User: The target is a sulfurtransferase TusA family protein from Ferrimonas.

Target sequence: MHEPEQELIVDLRKLRCPMAFVQAKLAILSRQQGKPLVLLLSDRGTRTDVPRWLEKKQITFNILADHKAEMSVRITG

Starting nanobody, numbered sequentially along the chain: EVQLVESGGGLVQPGGSLRLSCAASGSTSSIFLMAWYRQAPGKGRELVAGILSDGRTDYADSVKGRFTISRDNAKNTLYLQMNSLRPEDTAVYYCAFFERLGSIIDIIVYWGQGTLVTVSS

The two are predicted to dock like this:
Amino acid sequence: MHEPEQELIVDLRKLRCPMAFVQAKLAILSRQQGKPLVLLLSDRGTRTDVPRWLEKKQITFNILADHKAEMSVRITG
Amino acid sequence: EVQLVESGGGLVQPGGSLRLSCAASGSTSSIFLMAWYRQAPGKGRELVAGILSDGRTDYADSVKGRFTISRDNAKNTLYLQMNSLRPEDTAVYYCAFFERLGSIIDIIVYWGQGTLVTVSS
Repeated sequence: MHEPEQELIVDLRKLRCPMAFVQAKLAILSRQQGKPLVLLLSDRGTRTDVPRWLEKKQITFNILADHKAEMSVRITG
Repeated sequence: EVQLVESGGGLVQPGGSLRLSCAASGSTSSIFLMAWYRQAPGKGRELVAGILSDGRTDYADSVKGRFTISRDNAKNTLYLQMNSLRPEDTAVYYCAFFERLGSIIDIIVYWGQGTLVTVSS
């Protein structure tokens, strides 16, 4: 078993819908296999839609933080 | 279906200017977002500037004040005016048009083939 590679952090907190979701989707679709992706989100619509989209696509993820109108989503699948 | 062709790239000295064009053909009535991305050697593709169908613009911090995105709806053409160019702006520049199929979750992206911008003395 090898240790995981360092995470790639993509900060989208300055963006609002629809650009925030578009950028989130592009980052997820272009992620490197074996390298976890962490998205930092603030836009309310995007915070709702990203987890829903990941579930629909059966992509493994977990929510690292969800407070104060900010969300961190870690994508490993 | 939408087809995109970029032009206007080239070699320019630091401090120079270039204007990129992205000519779109096909039906663009469902396009809600048009944007320029760039990819430097060894790096991922990054957003440079975007313009929404309602006219709102977004810019990467690194280009704010130097680059201007605009469009000509009559010619179906997206532009990027790049001023005060720096060596770190060197990249292949891509235009992208985003079509919404009903909801924001169902998006199709159309990419151009890219145009190379080299900023070097």

Advisor: Every structure and binding outcome here is a prediction from modeled complexes, not a measurement.

User: Would you expect I104N to loosen this binder's hold on the target?

Advisor: Yes, the predicted hold is far looser. I104, in the binder's CDR3, rests against the target's P18 and F21, while the variant has no reliable placement. A polar amide is probably a poor neighbor for those nonpolar rings.

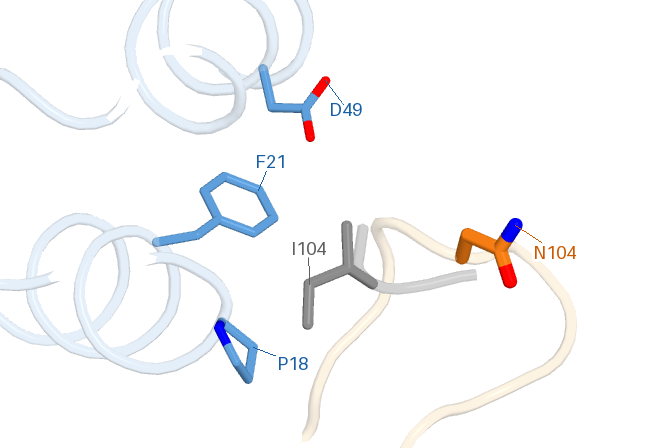
I104N near the target's P18, F21 and D49, with the old side chain gray, the new one orange and target residues blue. In every panel, a dashed line is a polar contact in that particular model; the text goes by what most predictions agree on, which may be fewer bonds.

User: Is the I105V variant predicted to bind the target more strongly?

Advisor: No, it appears to bind more weakly. In the parent, CDR3's I105 lies against the target's W53, and its backbone hydrogen-bonds to the target's K25. The variant's pose is uncertain, but valine is one carbon smaller and may fill the space beside W53 less well.

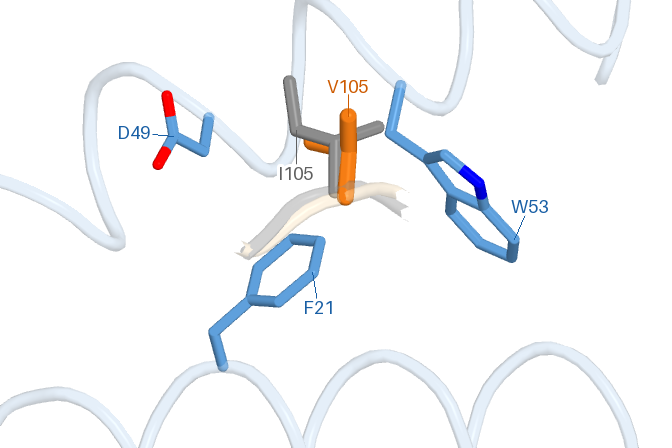
I105V with the target's F21, D49 and W53.

User: True or false: the G102R variant binds less tightly than the parent.

Advisor: True, it is predicted to bind less tightly. G102 in CDR3 has no steady contact with the target, and the variant finds no dependable pose, so contacts don't explain this. The loop may need glycine's backbone freedom.

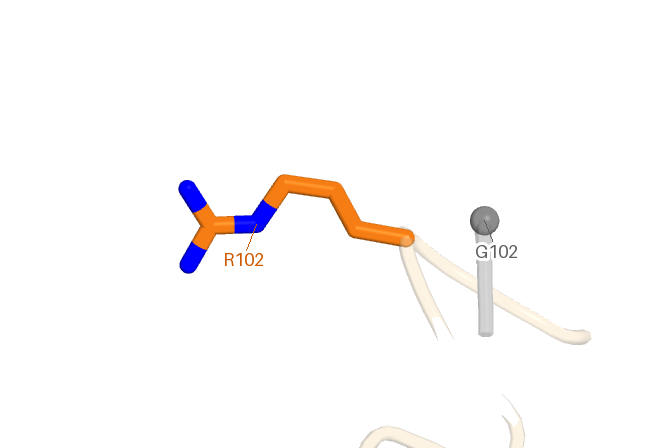
G102R, with no target residue close enough to be drawn.

User: Would the F32V variant bind weaker than the parent, or stronger?

Advisor: Much weaker, by prediction. F32 in CDR1 covers P18 and V22 on a target helix, and with valine the model cannot settle on a pose. A short, branched side chain probably cannot reach that hydrophobic patch.

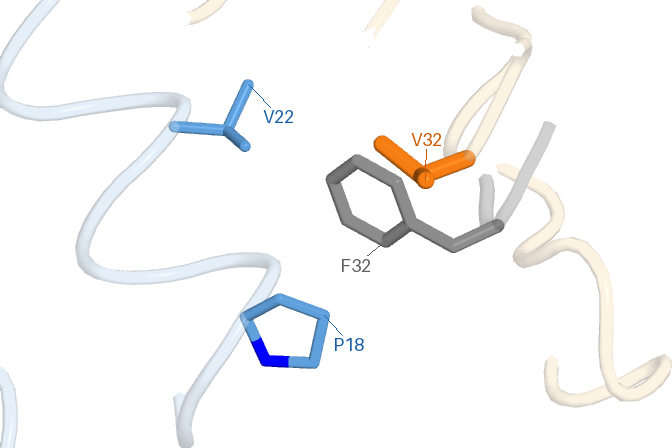
F32V with the target's P18 and V22.

User: Would you expect G50F to loosen the hold?

Advisor: Yes, it loosens in the model. G50 in CDR2 only grazes the target's M19, and the variant has no trustworthy pose. Adding a ring may crowd the space that glycine leaves for the methionine.

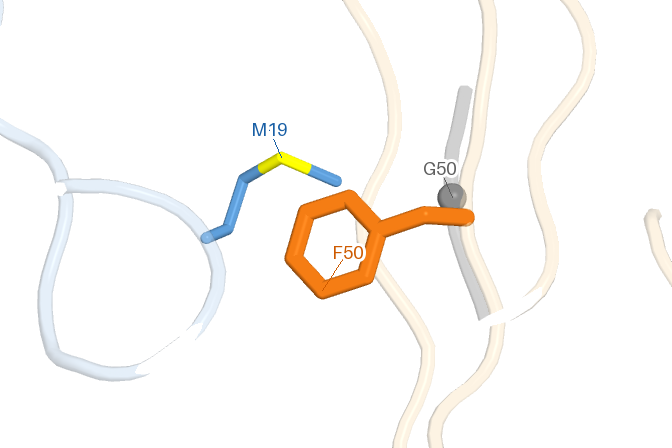
G50F with the target's M19.

User: Is G50F+I105Y predicted to bind more strongly?

Advisor: No, it appears to bind more weakly. Here F50 does pack against the target's M19. Y105 keeps the backbone hydrogen bond to K25 and the contact with W53, and also reaches the target's D49 and R52. However, the binder's L33 loses the target's V22, so new contacts need not add up to a better fit. G50F also loses on its own, which leaves tyrosine's effect unclear.

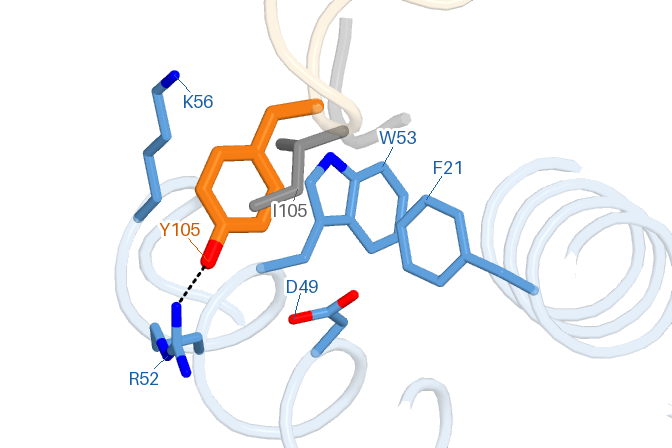
I105Y with the target's F21, D49, R52, W53 and K56.

User: True or false: I104P+I108L binds less tightly than the parent.

Advisor: False; it is predicted to bind more tightly, and becomes the parent. Where I104 packs against the target's P18 and F21, P104 only brushes F21 and D49. Its neighbor I105, though, gains packing against both F21 and D49. Position 108, also in CDR3, has no steady target contact before or after. Proline may shape the loop so that residue 105 sits better, but neither mutation is tested alone.

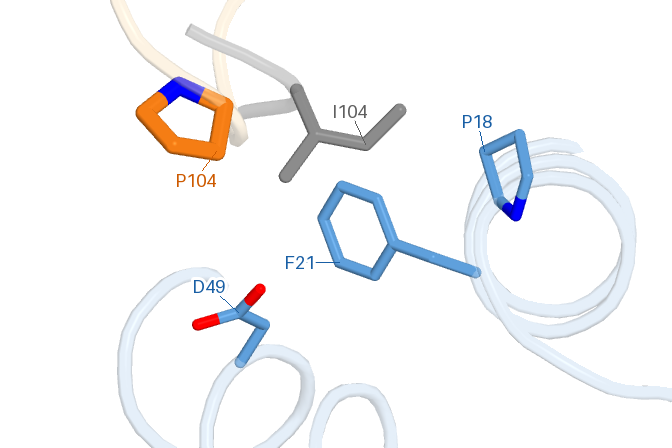
I104P with the target's P18, F21 and D49.

User: Would F32P+D58T bind weaker than this parent, or stronger?

Advisor: Far weaker, most likely, with no convincing modeled pose. The pair removes F32's ring from the target's P18 and V22, and replaces CDR2's D58, which lightly touches the target's L15 and M19. The earlier F32V result makes position 32 a plausible cause, though D58T may contribute.

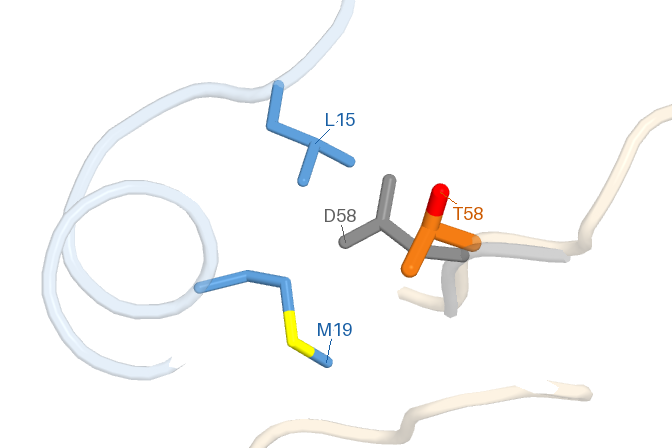
D58T with the target's L15 and M19, the variant laid onto the earlier design's pose.

User: Would you expect G50N+L52F to loosen the hold?

Advisor: Yes, the computed hold is much looser, and the pose is unresolved. In the parent's CDR2, G50 skims the target's M19 and L52 leans on the target's P18. Both replacements add bulk, which may crowd the helix, but their effects cannot be separated.

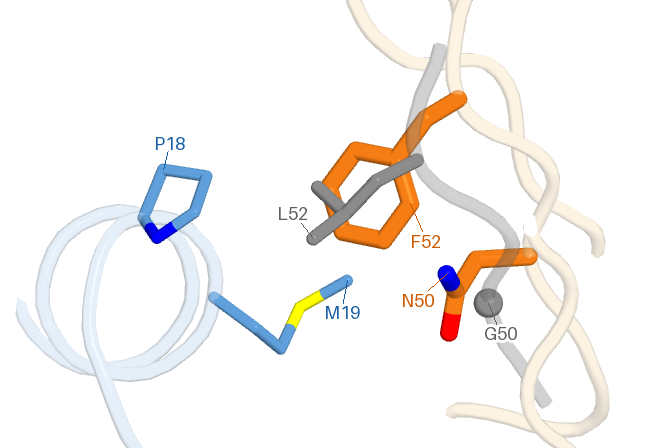
L52F and G50N with the target's P18 and M19.

User: Is F98G predicted to bind more strongly?

Advisor: No, it appears to bind far more weakly. F98 in CDR3 presses against the target's V22 and L26, and the variant cannot be placed with confidence. Glycine removes the whole side chain, probably leaving a gap over these hydrophobic residues and making the loop floppier.

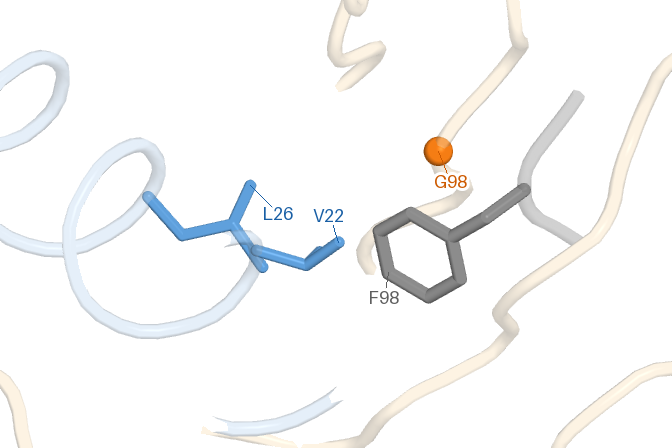
F98G with the target's V22 and L26.

User: True or false: I105L binds less tightly than the parent.

Advisor: False; the prediction is tighter binding, and I105L is carried forward. The parent's I105 packs against the target's F21, D49, R52 and W53. Leucine keeps all but R52 in this comparison, along with the backbone hydrogen bond to K25. With no new contact to explain the gain, shape is the likely reason: leucine branches farther from the backbone than isoleucine or valine and may nestle better against the aromatic rings.

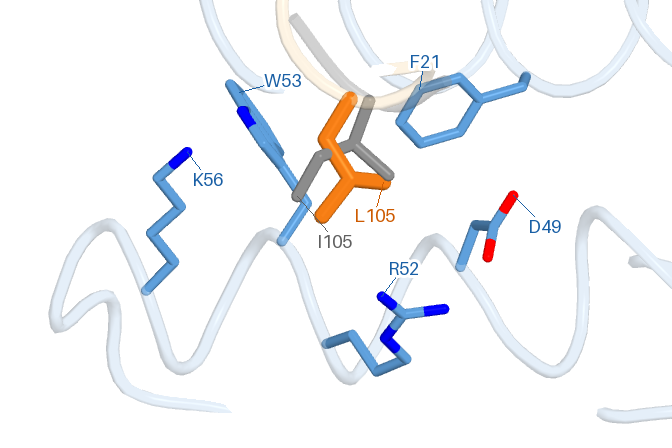
I105L with the target's F21, D49, R52, W53 and K56.

User: Would D106E bind weaker than the parent, or stronger?

Advisor: Weaker, the model suggests. Both acids at this CDR3 position form a salt bridge with the target's K56, so the contacts don't account for the loss. Glutamate's extra flexibility may make the same bridge costlier to hold.

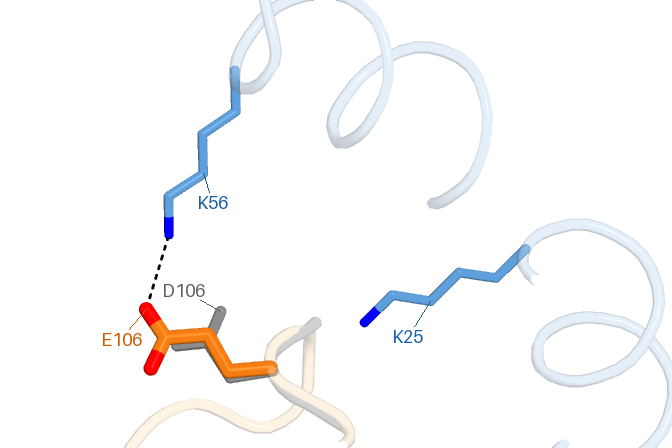
D106E with the target's K25 and K56.

User: Would you expect L33Y+R56E to loosen the hold?

Advisor: Yes, a large loosening is predicted, with no stable pose emerging. In the parent, CDR1's L33 packs against the target's M19 and V22, and CDR2's R56 hydrogen-bonds to the backbone of the target's C17. Tyrosine may be too bulky, while glutamate reverses the charge and cannot donate that hydrogen bond. Either could be responsible.

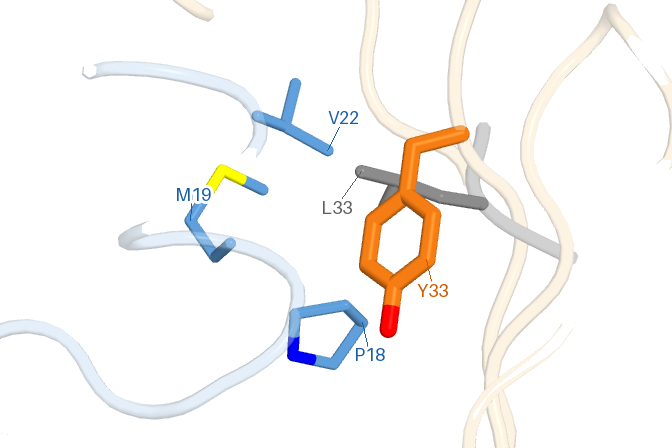
L33Y with the target's P18, M19 and V22.

User: Is G50M+I107V predicted to bind more strongly?

Advisor: No, it appears to bind much more weakly, and its placement is uncertain. Methionine adds bulk where G50 just touches the target's M19, and valine trims CDR3's I107, which sits against the target's F21. Crowding at 50 would fit the earlier rounds, but lost packing at 107 could matter too.

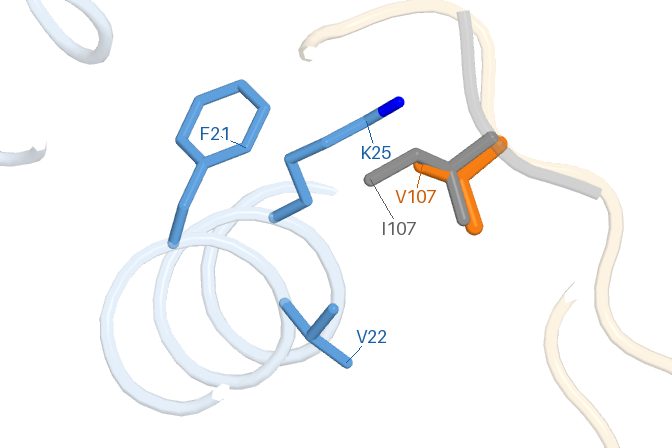
I107V with the target's F21, V22 and K25, the variant laid onto the earlier design's pose.

User: True or false: L52D binds less tightly than the parent.

Advisor: False; it is modeled as binding more tightly, so it becomes the parent. The binder's D52 packs against the target's P18 just as leucine does, and the binder's L33 now reaches P18 too. The smaller side chain may let the helix settle closer, which would fit the loss with bulkier L52F in its pair. No salt bridge appears for D52, so a role for its charge is unproven.

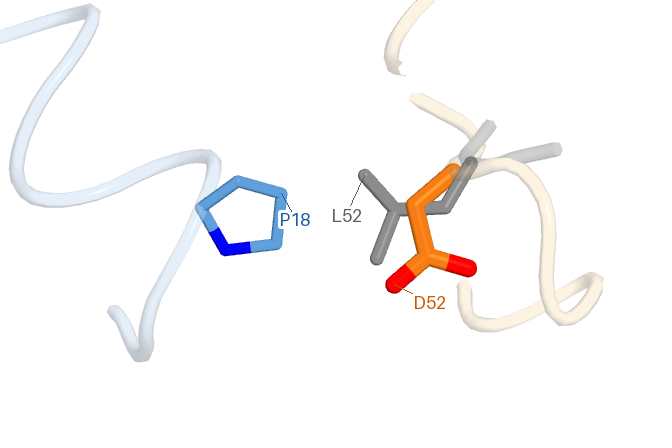
L52D with the target's P18.

User: Would D58N+P104F bind weaker than the parent, or stronger?

Advisor: Weaker, according to the prediction. The binder's D58 packs against the target's L15, whereas N58 only grazes L15 and M19. P104's light touch on the target's F21 gives way to an F104 with no steady contact. The binder's L105 also loses the target's R52, which it reaches in this parent's model. That fits proline helping to position the loop, though D58N may share the blame.

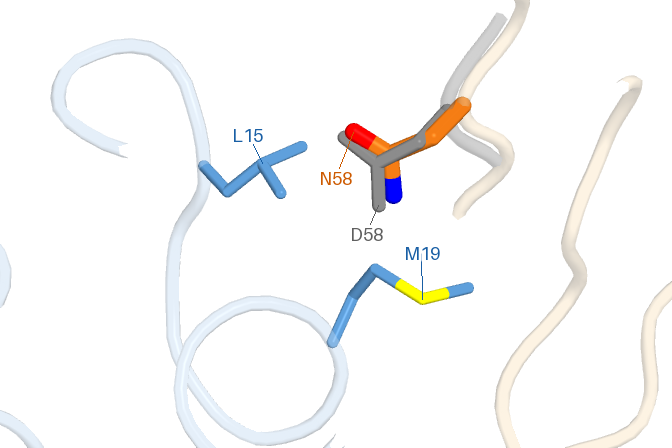
D58N with the target's L15 and M19.

User: Would you expect F32M to loosen the hold?

Advisor: No, the predicted hold is about unchanged, and the parent keeps F32. M32 retains the target's P18 but loses V22, which the binder's I107 picks up. Methionine's long, nonpolar chain seems able to stand in for the ring where the shorter valine cannot.

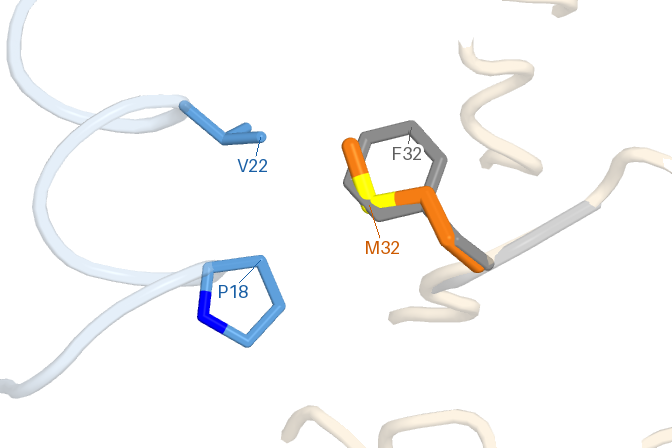
F32M with the target's P18 and V22.

User: Which design comes out best overall?

Advisor: The one carrying L52D+I104P+I105L+I108L. It is predicted to bind far better than the starting nanobody, with moderate confidence in the modeled interface.

Its sequence: EVQLVESGGGLVQPGGSLRLSCAASGSTSSIFLMAWYRQAPGKGRELVAGIDSDGRTDYADSVKGRFTISRDNAKNTLYLQMNSLRPEDTAVYYCAFFERLGSPLDILVYWGQGTLVTVSS

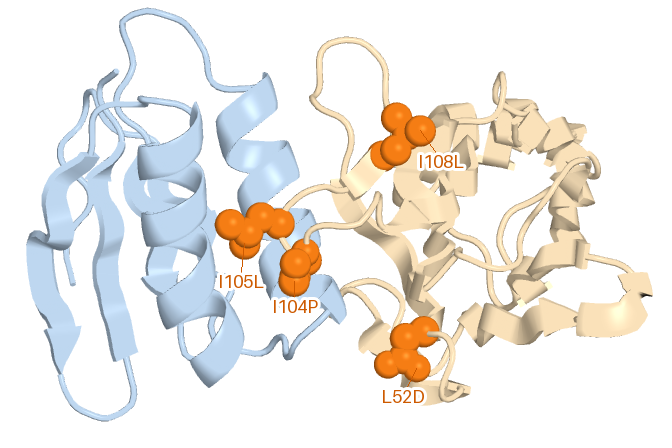
The whole final complex, with the target pale blue, the binder pale orange and the side chains that differ from the start as orange spheres.

User: What does this target want from a binder?

Advisor: The predictions favor hydrophobic cover for the target's helical P18, M19, F21, V22 and L26. On the binder, that means a long nonpolar side chain at 32, phenylalanine or methionine, and keeping F98, with L33 and I107 alongside. In the framework, L47 packs against the target's M19 and Q23, while Y37 hydrogen-bonds to Q23 and covers L26; neither is varied here.

In CDR3, leucine is the favored residue at 105, against the target's F21 and W53, with its backbone bonded to K25. Proline at 104 is favored in company with L108. In CDR2, small residues fare best: glycine at 50 and aspartate at 52. Salt bridges join the binder's D106 to the target's K56, where aspartate is preferred to glutamate, and the binder's D61 to the target's K14, a pairing left untested.

The predictions argue against shrinking 32 or 105 to valine, stripping the ring from 98, or placing asparagine at 104 or arginine at 102. They also argue against added bulk at 50, since every variant that replaces that glycine is predicted to bind more weakly.